The surface covered by this nanobody lay on a gammaproteobacterial peptidyl-prolyl cis-trans isomerase, where loops and helices presented leucine, proline, isoleucine and aromatic side chains among charged ones.

Target sequence: MPNYLKILLYFCFLVNTFHLNAKEEVKLRGESIQPDDLFPRIQLDTTAGNIIVELDRLRAPITSNNFLYYVVNGSYDGTIFHRVVKDFVVQGGGYNELFTERKSEGTIFNESGNGLKNEMFTIAMARENDPHSSMRQFYFNMSDNDNLDPGRSWGYTVFGNVTEGEDILELIANTKVHRHEELDWDDVPVRPIFLKKATLLKPEL

Starting nanobody: DVQLVESGGGLVQPGGSLRLSCAASESISGVYYLAWYRQGPGEQRELVAVITRNGDSAYADSVKGRFTISRDNAKNMVYLLMSNLRPEDTAVYYCNRVGYLPWGQGTQVTVSS

Folding the sequences together gives this model.
């Protein structure tokens, strides 16, 4: 019994060294996923119907690769669009229907300086006040949201656009919402709208 | 652990040209995304140009048509050729592997009449 602490200390030292070396060797999350496809397409199978997004991996490589990582690992499957603000955004990717937070793999650098704007039917990353706090949550712009673009302050990173299912997004955006009493959140869909499955499509040709 | 050292900055008049260089301490042939960023006085760091392993590139709208990114994998070098420089291009320019820390010291470009 007393020897487990000594073994743990030695193992923690080796693990710390290994983690330090692993940090130094870590590549971009998702960089190896269809690496020659610079405009990958993702099908989002939702409760309301199917949406296809095309990512701009050249202008937002960190953000696009991070999104691809969650898609390919099935990490978005069974999440909900937990925040819907008509004529503004449809936000999801963070919670299941019980509002349990899905595991994030850490924050990413803010790529909002990439020249892509928060125009209607684009996909962008949600974040907290720290500009480099995006993790896994994303939103669709349901209007031209100039206030989300960078200026003197950091913006919200746009990394793609909707190519099919604009009408499906409009249906989601018009869903009945309420205040979630326990969480004290506004704009929560009364009936959950699921992202049932996100699928990386094969490259064309 | 991979060190990227920027050089080639300086003082230049509007309309002038500079070529920035970025020397890597290790092979870049396997590095998929290499980029130049810049940070102006009181501004946020912004993407200027990115180049893939296969030589595909993209540019910020503010520099498109004036700047050219390139990479020489054999020499472990990344370049930014800047032409028709404007005062708004004044910044510290950084080269990095996309998504990696830390940043280098950068190289100052000052465009002033």
């Amino acid at each position: 019994m007393p020897n487990y602490l000594k073994i743990l200390l030695y193992f923690c030292f080796l693990v710390n060294t290994f983690h330090l070396n692993a940090k130094e060797e870590v590549k971009l999350r998702g960089e190896s996923i269809q690496p020659d496809d610079l405009f990958p397409r993702i099908q989002l199978d939702t409760t309301a119907g199917n949406i296809i997004v095309e990512l701009d991996r050249l202008r937002a490589p960190i953000t696009s690769n991070n999104f691809l990582y969650y898609v390919v690992n099935g990490s978005y499957d069974g999440t909900i669009f937990h925040r819907v603000v008509k004529d503004f955004v449809v936000q999801g990717g963070g919670y299941n229907e019980l509002f349990t937070e899905r595991k994030s793999e850490g924050t990413i650098f803010n790529e909002s300086g990439n020249g892509l704007k928060n125009e209607m039917f684009t996909i962008a990353m949600a974040r907290e006040n720290d500009p480099h706090s995006s993790m896994r949550q994303f939103y669709f712009n349901m209007s031209d949201n100039d206030n989300l673009d960078p200026g003197r302050s950091w913006g919200y990173t746009v990394f793609g656009n909707v190519t099919e299912g604009e009408d499906i997004l409009e249906l989601i955006a018009n869903t009945k919402v309420h205040r979630h009493e326990e969480l004290d959140w506004d704009d929560v869909p009364v009936r959950p709208i699921f992202l049932k499955k996100a699928t990386l499509l094969k490259p064309e040709l | 652990d991979v060190q990227l050292v920027e050089s080639g900055g300086g003082l230049v008049q509007p309309g002038g040209s500079l070529r920035l260089s970025c020397a890597a301490s290790e092979s870049i042939s396997g590095v998929y995304y290499l980029a130049w960023y810049r940070q102006g006085p009181g501004e946020q760091r912004e993407l200027v140009a990115v180049i893939t392993r296969n030589g595909d590139s993209a540019y910020a709208d503010s520099v498109k048509g004036r700047f050219t990114i390139s990479r020489d994998n054999a020499k472990n070098m990344v370049y930014l050729l800047m032409s028709n420089l404007r005062p708004e291009d004044t910044a510290v320019y950084y080269c990095n592997r996309v998504g990696y820390l830390p940043w280098g010291q950068g190289t100052q470009v000052t465009v002033s009449s």

All structures and binding outcomes here were computational estimates, and none was measured. Residues were numbered sequentially along each chain, not by an antibody scheme. Every mutation was made in the binder, on the running best, which was initially the starting nanobody.

## Mutant 1: V98I, Y100L

In CDR3, V98 rested against target P61 and I62, while Y100 touched target V26 and hydrogen-bonded to its backbone. The mutant ranked lower and could not be placed reliably on the target. Leucine's lack of a hydroxyl may have mattered, although the larger isoleucine could also have contributed.

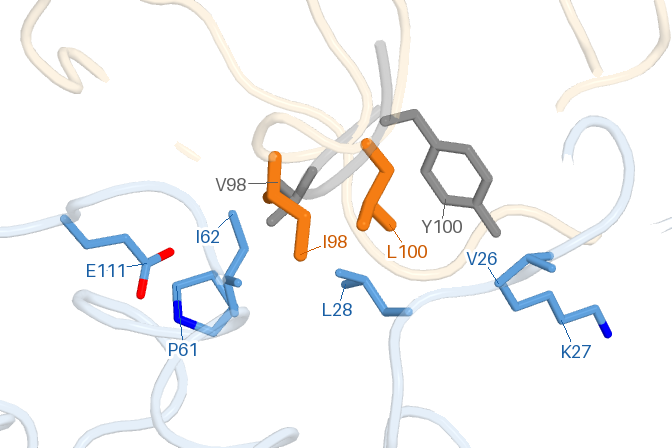
V98I and Y100L laid onto the earlier pose near target V26, P61 and I62, with old side chains gray, new ones orange and target residues blue. Throughout, dashed lines are the polar contacts of just the one model drawn; a bond that most other predictions lack is treated as absent in the text.

## Mutant 2: V98L, G99L

Leucines replaced V98, which met target P61 and I62, and G99, which grazed target L28 and I62. The result was a predicted loss, with no dependable pose. A bulky side chain in place of glycine might have crowded CDR3 or altered its bend.

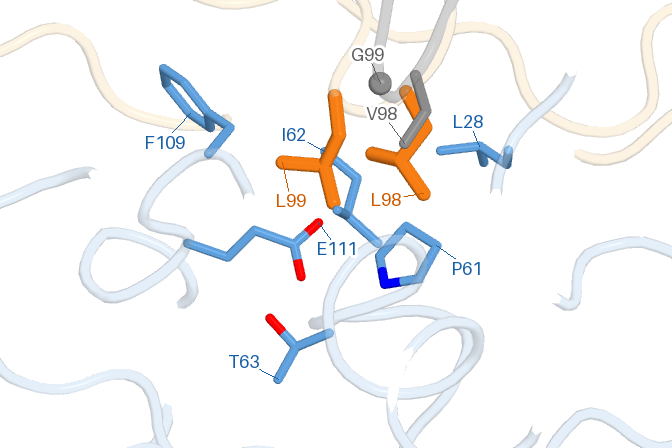
V98L and G99L laid onto the earlier pose near target L28, P61 and I62.

## Mutant 3: Y32L, Y33T

In CDR1, Y32 made hydrogen bonds with target E31, P35 and D36. Y33 lay against target E31 and P61 and hydrogen-bonded to R57. The calculation disfavored replacing the pair. The new contacts were uncertain, but threonine was plausibly too short to cover the surface beneath the ring at 33.

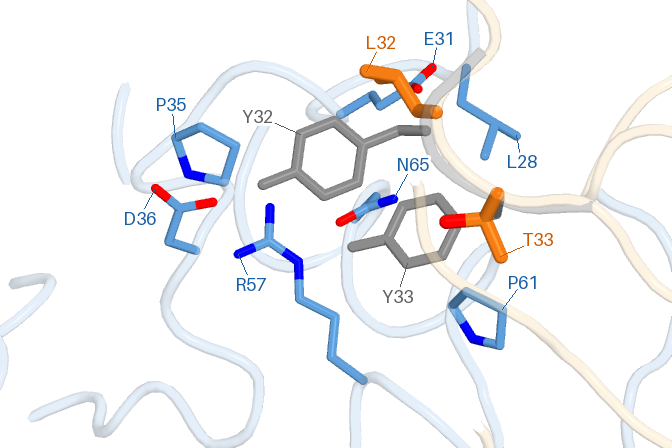
Y32L and Y33T laid onto the earlier pose near target E31, P35, D36, R57 and P61.

## Mutant 4: T52V, G99A

T52 in CDR2 contacted target L38, and G99 lightly brushed target L28 and I62. These mutations, a hydroxyl exchanged for a methyl and a methyl added to glycine, were computed to be unfavorable. No reliable contacts emerged to explain why.

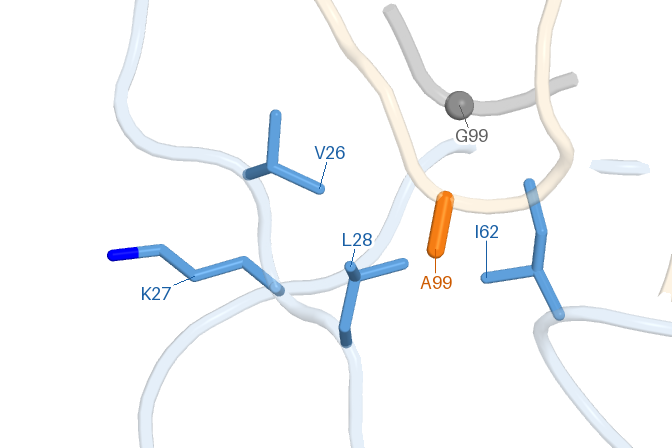
G99A beside target V26, K27, L28 and I62.

## Mutant 5: Y32R, Y100V

This pair removed the tyrosine facing target E31, P35 and D36 and the one facing target V26. The mutant ranked lower, and its position was uncertain. Arginine might have seemed suited to the two acids, but any attraction apparently failed to offset the loss of the tyrosines.

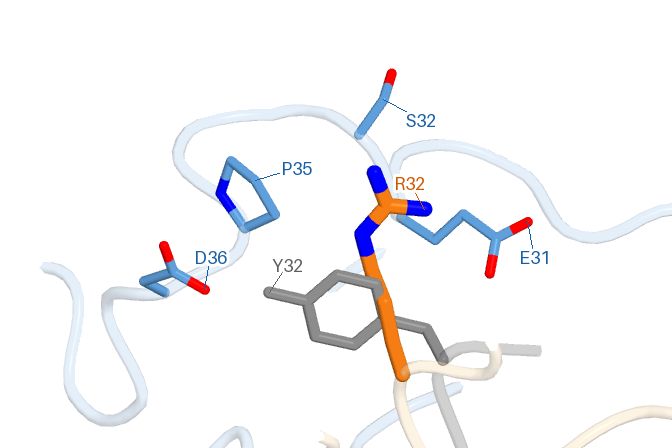
Y32R beside target E31, S32, P35 and D36.

## Mutant 6: D56G, S57W

In CDR2, D56 leaned on target L38, while S57 only skimmed target L58. The modelled interface deteriorated, leaving no trustworthy pose. Glycine may have given up useful packing, or tryptophan may have been too large for this edge of the site.

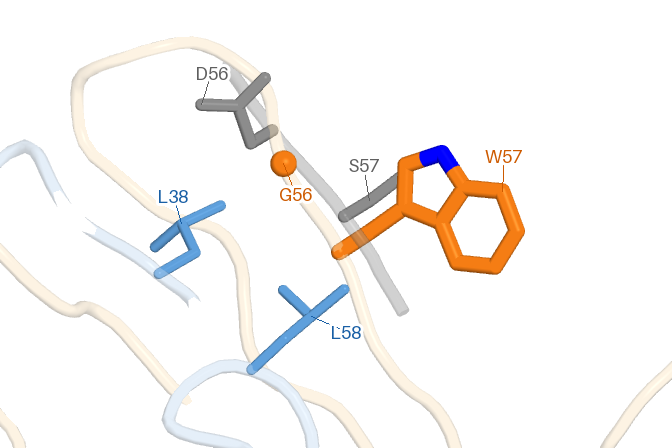
D56G and S57W beside target L38 and L58.

## Mutant 7: Y33W, T52I

Larger side chains replaced Y33, set among target E31, R57 and P61, and T52, next to target L38. A predicted loss followed. The geometry remained unresolved, so crowding from the indole or the isoleucine was only a possible cause.

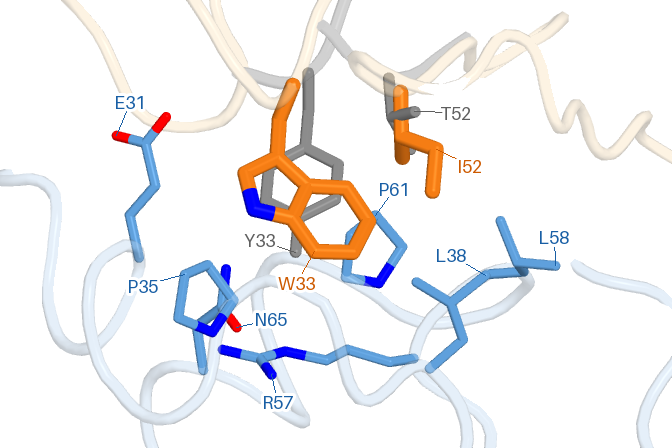
Y33W and T52I near target E31, L38, R57 and P61.

## Mutant 8: Y33Q, V50F

Glutamine replaced the ring that met target E31, R57 and P61, and phenylalanine replaced the CDR2 valine touching target L58. The calculation disfavored this combination and did not settle on a pose. A flexible amide was perhaps a poor substitute for a flat ring, and the new ring at 50 may not have fitted.

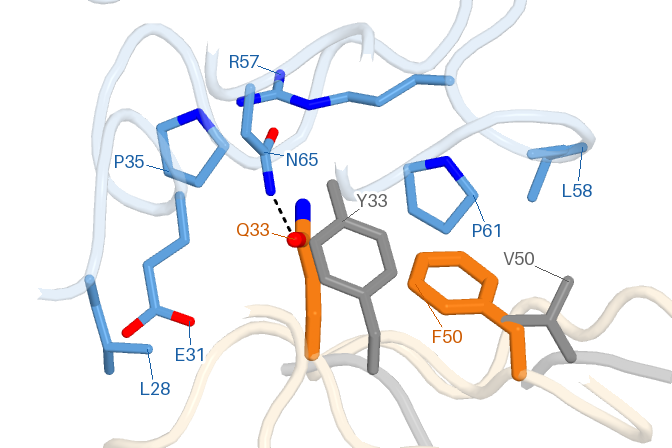
Y33Q and V50F near target E31, R57, L58 and P61.

## Mutant 9: Y32R, Y100S

Arginine again replaced Y32 beside target E31, P35 and D36, while serine replaced Y100 beside target V26. The mutant ranked lower, with its contacts undetermined. Because mutants 5 and 9 both introduced arginine and removed Y100, they could not separate those two effects.

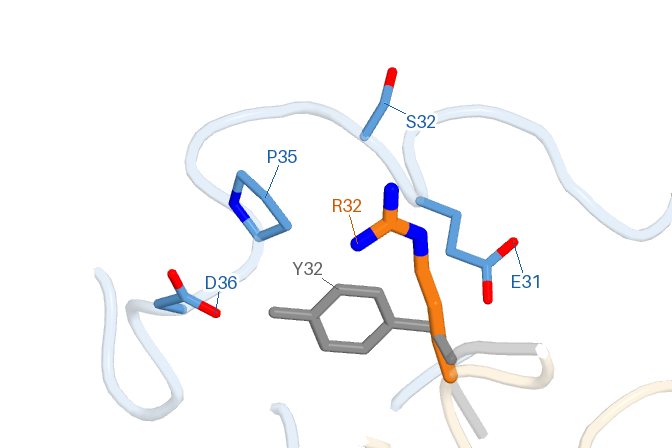
Y32R near target E31, S32, P35 and D36.

## Mutant 10: Y33F, V98L

Y33, which touched target E31 and P61 and hydrogen-bonded to R57, lost its hydroxyl. V98, against target P61 and I62, grew by one carbon. The pair brought a predicted gain and became the running best.

F33 gave up the hydrogen bond to target R57 but lay against E31, L38, R57 and P61, with a backbone hydrogen bond to E31. L98 kept valine's partners. Elsewhere, binder L47 reached target P61, and binder Y100 hydrogen-bonded to the backbone of target R29. Fuller nonpolar packing probably helped, although neither mutation could be credited alone. V98L had also appeared in mutant 2, suggesting that its companion mutation mattered.

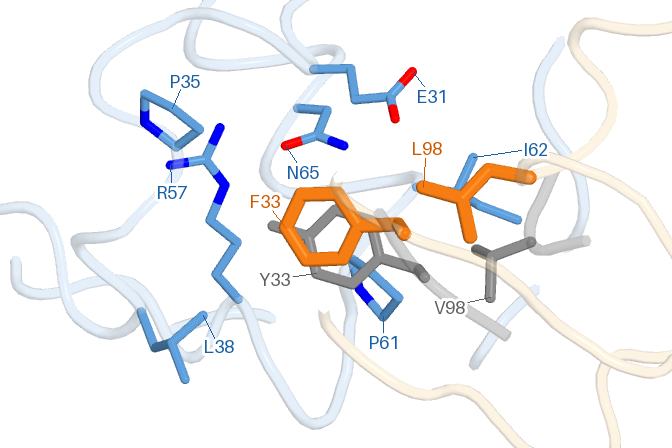
Y33F and V98L among target E31, L38, R57, P61 and I62.

## Mutant 11: D56S, R97F

In the running best, D56 touched target L38 and L58, while R97 in CDR3 met target L28 and formed a salt bridge with E31. The mutations were computed to be strongly unfavorable, and no credible pose remained. Phenylalanine could not pair with the glutamate's charge, a likely cost, though shortening residue 56 may have added to it.

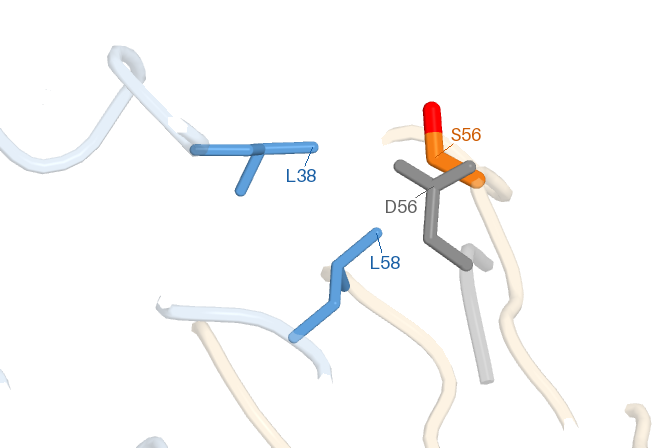
D56S beside target L38 and L58.

## Mutant 12: V31I, Y32V

V31 in CDR1 made only glancing contact with target E31. Y32 by now rested on target E31, S32 and P35, with a backbone hydrogen bond to E31. The modelled interface improved greatly, and both mutations were carried forward.

I31 remained peripheral, while V32 kept contact with target E31 and P35. The contacts that binder L47 and Y100 had gained in mutant 10 disappeared, so the contacts did not explain the gain. A compact, beta-branched residue at 32 may have suited the shape of CDR1, but its effect was not isolated.

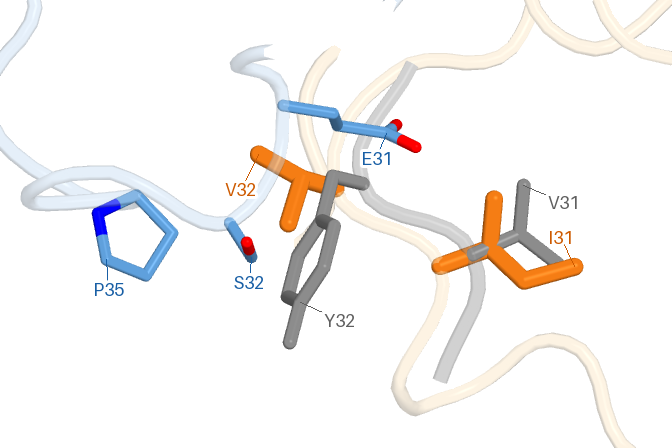
V31I and Y32V near target E31, S32 and P35.

## Mutant 13: L98W, G99V

L98 sat against target L28, P61 and I62, and G99 just reached target E25, V26 and L28. Enlarging both produced a large predicted loss. The mutant could not be positioned with confidence, possibly because CDR3 had become too bulky to lie against the target's helix.

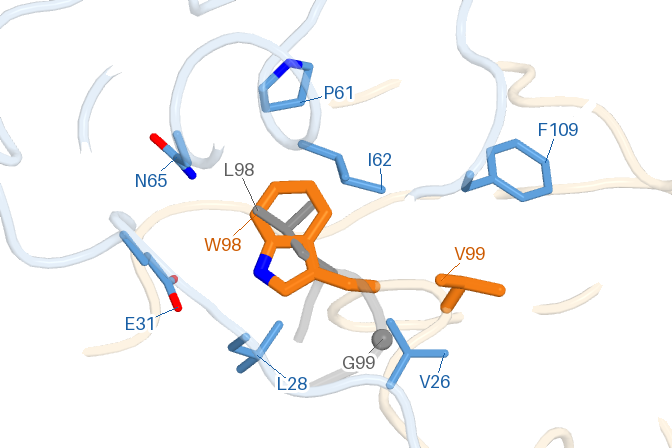
L98W and G99V near target V26, L28, P61, I62 and F109.

## Mutant 14: I31N, F33V

I31 scarcely met target E31, whereas F33 spanned target E31, L38, R57 and P61. This mutant ranked far lower and gave no reliable contacts. Loss of the ring seemed the likelier cause, consistent with the threonine and glutamine variants at 33, although each carried a second mutation.

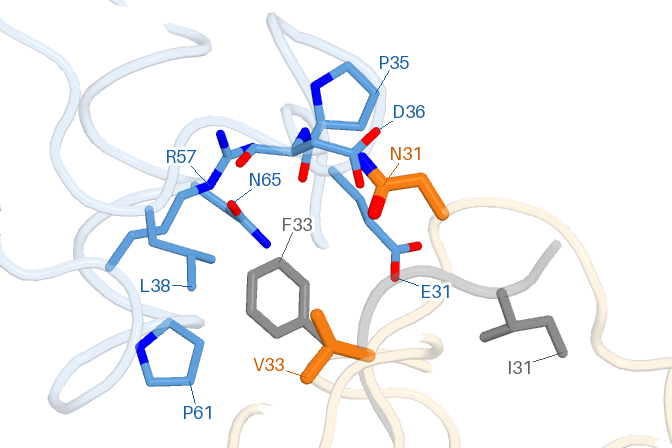
I31N and F33V laid onto the earlier pose near target E31, L38, R57 and P61.

## Mutant 15: S29F, G99S

S29 in CDR1 had no consistent partner on the target, and G99 only brushed target E25, V26 and L28. The calculation favored the mutant, which became the running best. F29 likewise found no lasting contact, but S99 now touched target F109. That contact offered a plausible reason, although F29 could have acted indirectly through the shape of its loop.

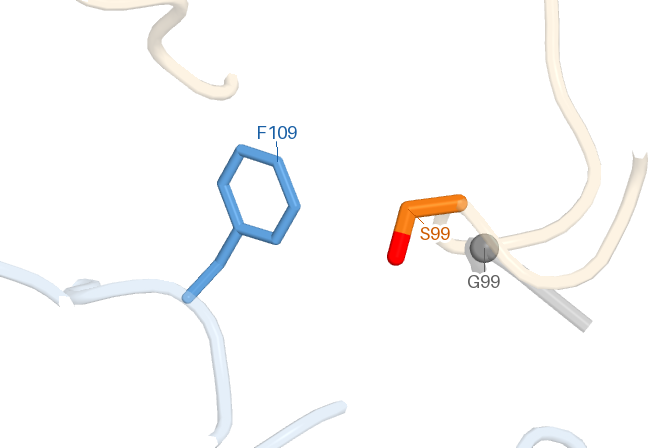
G99S beside target F109.

## Mutant 16: F33Y, L98V

These mutations restored the starting residues in place of F33, which touched target E31, L38, R57 and P61, and L98, which touched target P61 and I62. The modelled interface deteriorated sharply.

Y33 made hydrogen bonds with target E31, P35 and R57 but no longer touched L38 or P61. V98 kept leucine's partners, and binder T52 lost target L38. Accommodating the hydroxyl may have drawn the ring away from the nonpolar surface, at a cost the extra hydrogen bonds did not repay. The shorter valine may also have fitted less closely.

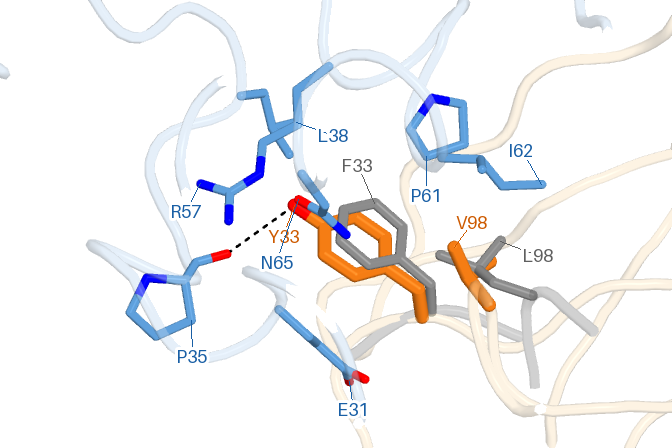
F33Y and L98V among target E31, P35, L38, R57, P61 and I62.

## Mutant 17: R97G, L98G

Glycines replaced R97, the salt-bridge partner of target E31, and L98, which covered target P61 and I62. The calculation strongly disfavored the mutant and left its placement unclear. Removing both side chains probably sacrificed charge pairing and packing while making CDR3 more flexible.

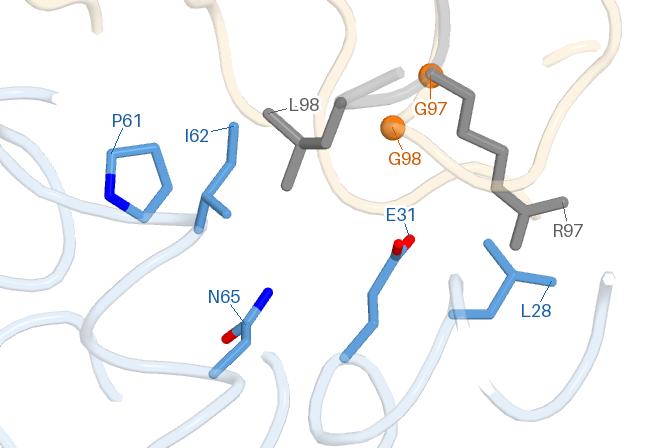
R97G and L98G laid onto the earlier pose near target L28, E31, P61 and I62.

## The final design and what the target favored

Mutant 15 was the overall best, a large predicted gain over the start. It carried S29F, V31I, Y32V, Y33F, V98L and G99S.

Final sequence: DVQLVESGGGLVQPGGSLRLSCAASESIFGIVFLAWYRQGPGEQRELVAVITRNGDSAYADSVKGRFTISRDNAKNMVYLLMSNLRPEDTAVYYCNRLSYLPWGQGTQVTVSS

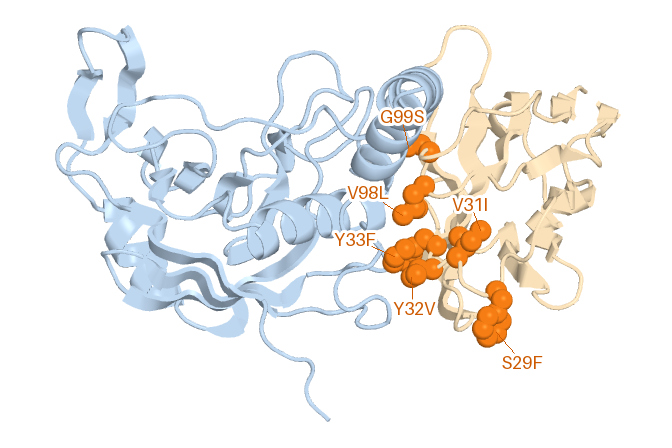
The whole final complex, with the target pale blue, the binder pale orange and side chains that differ from the start as orange spheres.

The predictions favored a nonpolar center of moderate size: phenylalanine at binder position 33 across target E31, L38, R57 and P61, together with leucine at 98 against target P61 and I62. Around it, they favored a compact valine at 32 beside target P35, a positive arginine at 97 opposite target E31, and a small serine at 99 against target F109. In support, binder T52 and D56 covered target L38, binder R53 and N54 made polar contacts with target D36, binder Y100 lay along target K27, L28 and E31, and framework residues Y37, R45 and W103 met target F109.

The calculation disfavored mutants that removed or enlarged the ring at 33, put arginine at 32 or tryptophan at 98, placed alanine, valine or leucine at 99, or replaced T52, D56, R97 or Y100. Since all mutations came in pairs, these preferences were inferences about single positions. Overall, the predictions favored close nonpolar packing beside a retained salt bridge over sheer bulk or additional hydrogen bonds.